# Mutations in a minibinder against an ArnR1-like winged helix-turn-helix protein

Target sequence: MREGLPLSEKILQTLHNLCATAPNLARKSEELAQVLQLDIKEVERILDNYSQEGYVKSFVNNEGKKHYYLTGSGIIKVCALFT

Starting binder sequence: SEDEEEIEELIEEVMRELPKSKLSRSIRKRLKAQIEKTIKQMRKNNPDSSEPIKSFLKELLKYIKEEVKNN

Backbone model:
Amino acid sequence: MREGLPLSEKILQTLHNLCATAPNLARKSEELAQVLQLDIKEVERILDNYSQEGYVKSFVNNEGKKHYYLTGSGIIKVCALFT
Amino acid sequence: SEDEEEIEELIEEVMRELPKSKLSRSIRKRLKAQIEKTIKQMRKNNPDSSEPIKSFLKELLKYIKEEVKNN
């Protein structure tokens, strides 16, 4: 992976690589922060911005843990980012 | 089974609609690979239900059709 990849795109790439592409494959913000070696609040801020754009969806499970996955348009966007 | 037939019909429709989009050949290839990976992971995680696979394909087909319509 090239250095200098924008953090926001690195996070989308991580969802793609983890196959977080549907509600039942969604990943916890805690796991994403651990994989990315980032502060969980920063990860959630970036992903919530993508959710406003329709590329990501989030939900909170019955244990209060926030989860994220790529929407169909998010999957297409990530496929377009990796050339 | 009826579920497997519906899944195959949905996959065929996705593959039929995808070339009609303005997405490049390389993007379409990546998308096909992600579809296969997602289905495989869903069978692993939810072996007793076809509903996650059907829902995923229907939603994805909706987005692909919007790409085709907006050309």

The target was an ArnR1-like winged helix-turn-helix domain-containing protein from the TACK group, possibly a single domain of it, and the binder was 71 residues long. Every structure and binding effect described here was predicted by computation, not measured.

The site had two parts. On a largely nonpolar stretch from target T71 to T83, binder L23, I27, R30 and L31 covered target I76, C79, A80 and F82, while binder F56 met target I75 and binder Y63 lay against target G72 and S73. A more polar stretch, from target H16 to L25, faced binder Q34, K37, T38, Q41, M42 and N46. Below, residues belong to the binder unless marked as the target's.

(1) The first candidate, R30H with Q41N, ranked worse than the starting design. Both positions lay in helix 2. R30 had packed against target C79 and F82 and hydrogen-bonded to the backbone of the latter. Histidine kept the packing but lost the bond, probably for lack of reach. N41 retained target L25 and added target C19, and L60 gained contact with target G72, but these additions did not rescue the pair.

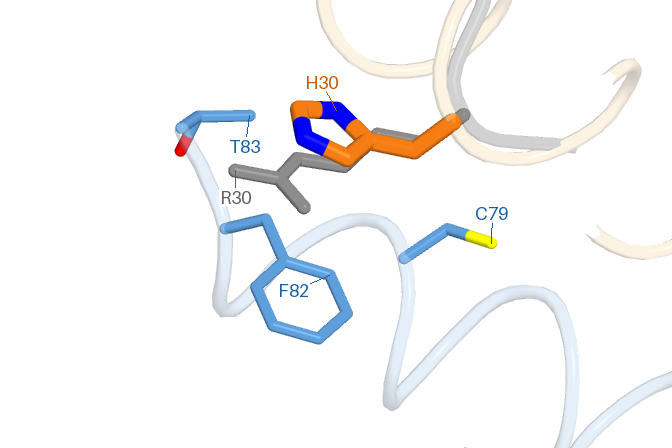
R30H beside target C79, F82 and T83, with the old side chain in gray, the new one in orange and target residues in blue. Each close-up shows one of several predicted models, with close polar atoms joined by dashes; the text goes by what most predictions agree on, which may be fewer bonds.

(2) R30F with K37M was predicted to bind worse than the starting design. F30 spread across target C79, F82 and T83, M37 still rested on target C19, and Y63 reached target T71. However, neither new side chain could donate a hydrogen bond, and the bonds to the backbones of target F82 and N17 disappeared. Extra packing apparently did not compensate.

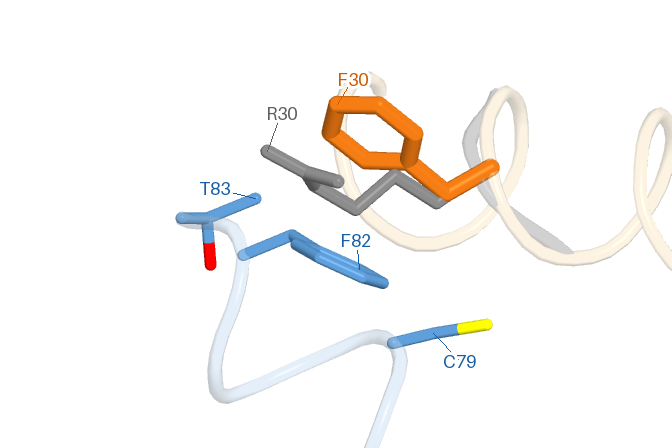
R30F with target C79, F82 and T83.

(3) With P52E and S55A, both in helix 3, predicted binding was improved. P52 had only grazed target N24, whereas the longer glutamate packed against it, although N46 lost its hydrogen bond to that residue. Position 55 made no lasting target contact before or after. Better coverage of the target loop or alanine's preference for helices may have contributed, but the effects were not separated. Both mutations were carried forward in the best design so far.

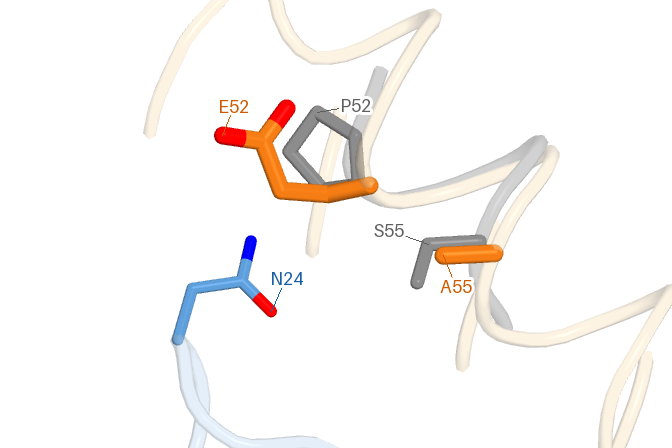
P52E and S55A with target N24.

(4) K37V with E52L ranked worse than candidate 3. The short valine gave up the hydrogen bond to the backbone of target N17 and scarcely reached target C19. L52 still packed against target N24. Nearby, M42 shifted from target N24 to target A22, Q41 met target C19, and N45 bonded to the backbone of target N24. Losing lysine's reach and amino group was a plausible cost.

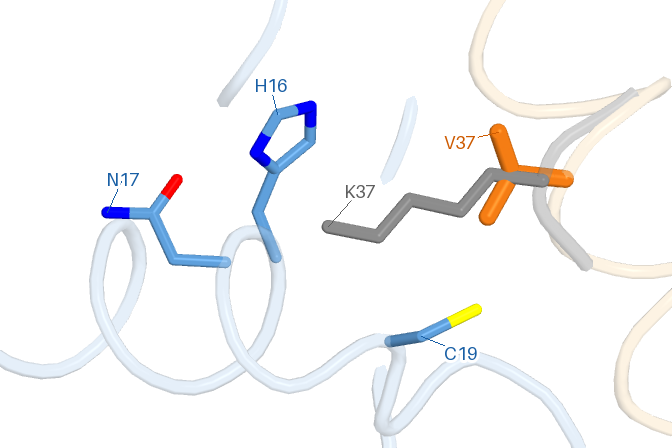
K37V with target H16, N17 and C19.

(5) R30L with Q41M was expected to hurt binding relative to candidate 3. Leucine preserved the contacts with target C79 and F82 but could not bond to the backbone. M41 touched target C19 as well as target L25. As in the first candidate, broader contact at position 41 seemed not to offset the missing hydrogen bond.

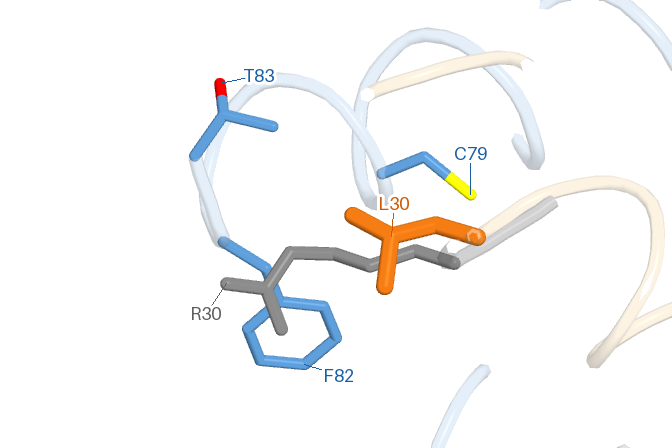
R30L with target C79, F82 and T83.

(6) I27L with K37S reduced predicted binding compared with the best design so far. In helix 2, leucine occupied the same patch as isoleucine, on target C79 and A80. The clearer change was at position 37, where serine lost the bond to target N17 and most of the contact with target C19. This suggested that polarity without length was insufficient there.

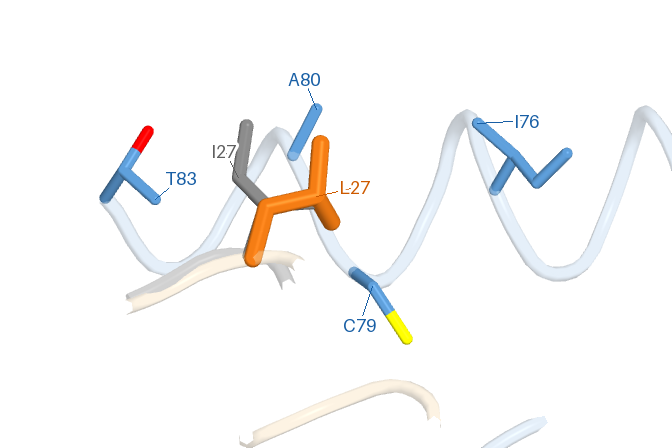
I27L with target I76, C79, A80 and T83.

(7) M42Q with Y63L ranked far worse than candidate 3. Q42, in helix 2, stayed on target L25 and exchanged packing against target N24 for a hydrogen bond, while E52 lost its packing there. L63, in helix 3, still contacted target G72 and S73. A flat ring may cover these small residues better than a branched side chain, though the disturbance around target N24 could also have mattered.

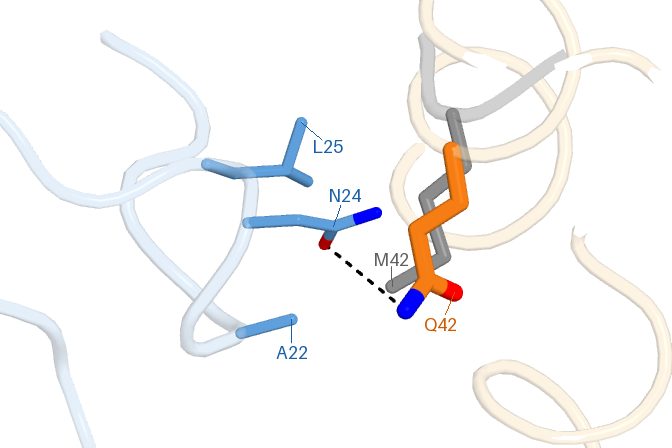
M42Q with target A22, N24 and L25.

(8) T38I with Y63W was far inferior to candidate 3 by the score. Isoleucine, lacking a hydroxyl, replaced the hydrogen bond from helix 2 to target T21 with packing. W63 remained on target G72 and S73. Q34 gained a bond to the backbone of target H16 but lost contact with target T21 and I75, and L31 left target I76. The bulkier side chains may have changed how helix 2 was seated.

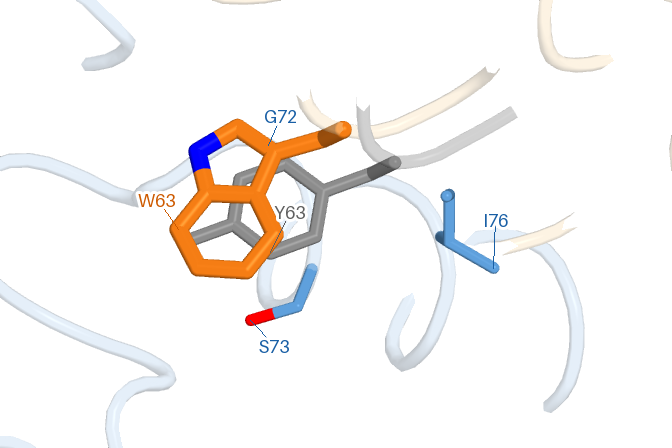
Y63W with target G72, S73 and I76.

(9) E59K with Y63F was predicted to bind worse than the best design so far. E59, in helix 3, had brushed target T71 and G72, whereas lysine made no persistent contact. Phenylalanine kept the packing on target G72 and S73. These small contact changes did not reveal whether the charge reversal or the missing hydroxyl mattered.

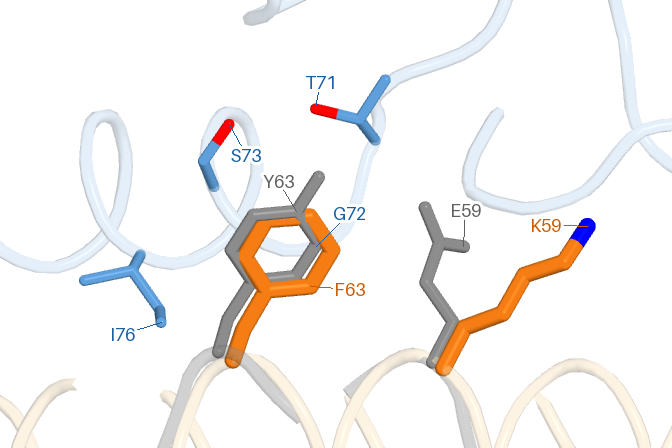
Y63F and E59K with target T71, G72, S73 and I76.

(10) I27T with E59D ranked worse than candidate 3. Threonine, branched like isoleucine, maintained the packing on target C79 and A80. Aspartate kept the negative charge but no longer reached the target. Y63 also moved from target S73 to target T71, and E52 ceased to pack on target N24, so the visible losses lay along helix 3.

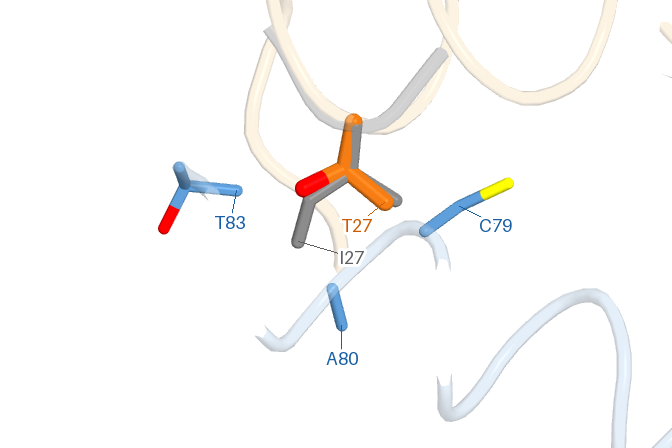
I27T with target C79, A80 and T83.

(11) With R30A and F56P, predicted binding was greatly reduced from that of candidate 3. Alanine lost the hold on target F82 and only skimmed target C79 and T83. Proline removed the aromatic contact with target I75 and, lacking a backbone amide hydrogen, probably disrupted helix 3. Consistent with this, E52 lost target N24 and Y63 lost target G72. L31 shifted from target C79 to target I75, and new packing by T38 and M42 did not make up the difference.

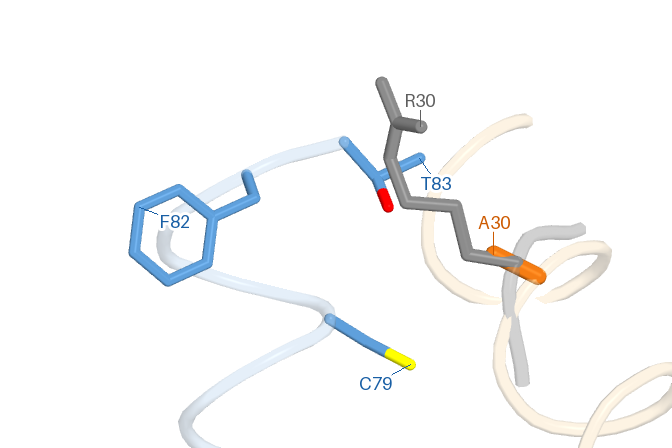
R30A with target C79, F82 and T83.

(12) R30F with S49G ranked far worse than the best design so far. Phenylalanine packed against target H16, C79 and F82 but again lacked the backbone hydrogen bond. S49, in the loop before helix 3, had lightly touched target N24, and glycine lost that contact. Glycine may also have loosened the loop, since the contacts alone did not explain so large a drop.

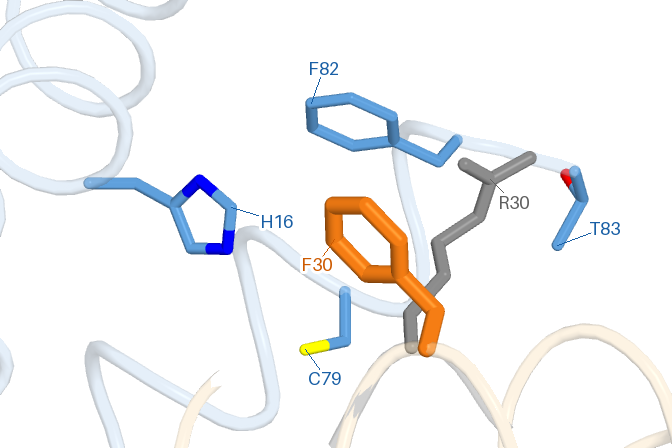
R30F with target H16, C79, F82 and T83.

(13) S49A with E59L was predicted to bind far worse than candidate 3. Position 49 lost its faint contact with target N24, and position 59 those with target T71 and G72. E52 switched from packing against target N24 to hydrogen-bonding with it. Both mutations removed polar groups at the rim of the interface, but such modest contact changes left the size of the effect unexplained.

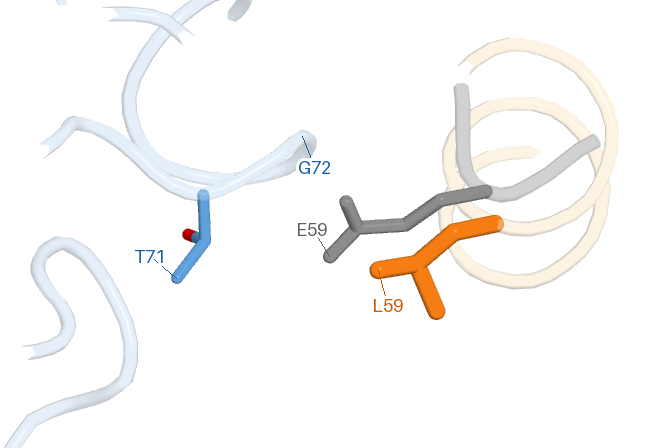
E59L with target T71 and G72.

(14) R30K with L60E was expected to hurt binding greatly relative to candidate 3. Lysine kept target C79 and the bond to the backbone of target F82, though it no longer packed against that residue. In helix 3, E60 pressed on target G72, which leucine had only grazed. Partly burying a charge in place of a hydrophobic side chain was a likely penalty. E52 also lost target N24, and gains elsewhere, including a salt bridge between E59 and target K57, were not enough.

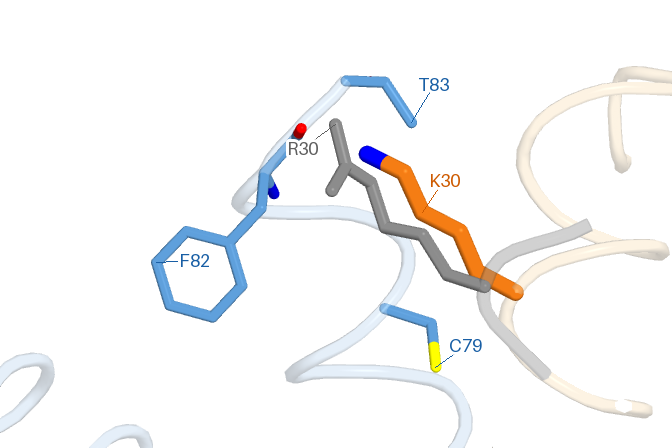
R30K with target C79, F82 and T83.

(15) R30H with Q34E ranked far worse than the best design so far. Histidine again lost the bond to the backbone of target F82. In helix 2, Q34 had hydrogen-bonded to target H16 and packed against target H16, T21 and I75. Glutamate kept all but the contact with target T21, and Q41 gained target C19. A charge beside the nonpolar target I75 may have added to the cost.

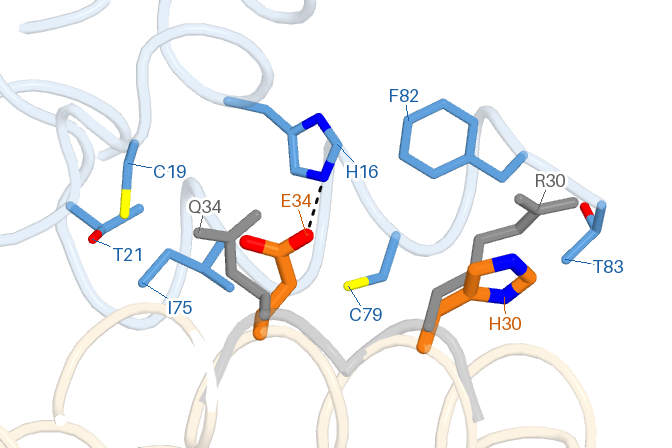
Q34E and R30H with target H16, C19, T21, I75, C79, F82 and T83.

(16) I27T with Q34T was predicted to bind better than candidate 3. T27 held the contacts with target C79 and A80. T34 kept the hydrogen bond to target H16 and the packing on target I75, while giving up packing on target H16 and T21. Neither position gained a contact that would explain the improvement, although threonine may supply a hydroxyl and a methyl group with less flexibility to lose than glutamine. I27T had also appeared in the lower-ranked candidate 10, but neither mutation was tested alone. Both were kept.

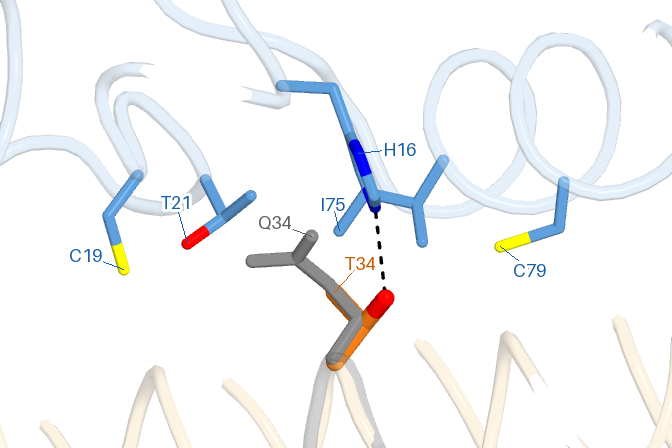
Q34T with target H16, C19, T21, I75 and C79.

Candidate 16 was the best design overall. It carried I27T, Q34T, P52E and S55A, ranked far better than the starting design, and had a confidently predicted interface.

Final binder sequence: SEDEEEIEELIEEVMRELPKSKLSRSTRKRLKATIEKTIKQMRKNNPDSSEEIKAFLKELLKYIKEEVKNN

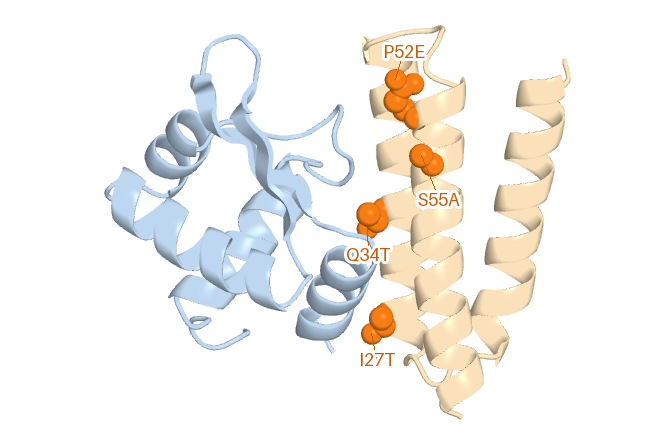
The final complex, with the target in pale blue, the binder in pale orange and the side chains that differ from the start as orange spheres.

The predictions favored a binder that covered the target's nonpolar helix and placed hydrogen bonds around it, although the paired mutations make each positional preference an inference. Hydrophobic L23, L31, F56 and L60 together covered target I75, I76 and C79. Tyrosine at position 63 suited target G72 and S73, and threonine sufficed at position 27. Long hydrogen-bond donors were favored at positions 30 and 37: in the final model, arginine both packed against target C79 and F82 and bonded to their backbones, and lysine reached the backbone of target N17. Small, neutral hydroxyl side chains at positions 34 and 38 matched target H16 and T21. Q41, M42 and E52 covered the loop around target N24 and L25, and E59 bonded to the backbone of target G72.

The predictions disfavored every candidate that replaced R30, K37, S49, E59 or Y63, even when packing was preserved or extended. They also argued against proline at position 56, a negative charge at position 34 or 60, and trading hydrogen bonds to the target's backbone for additional nonpolar contact.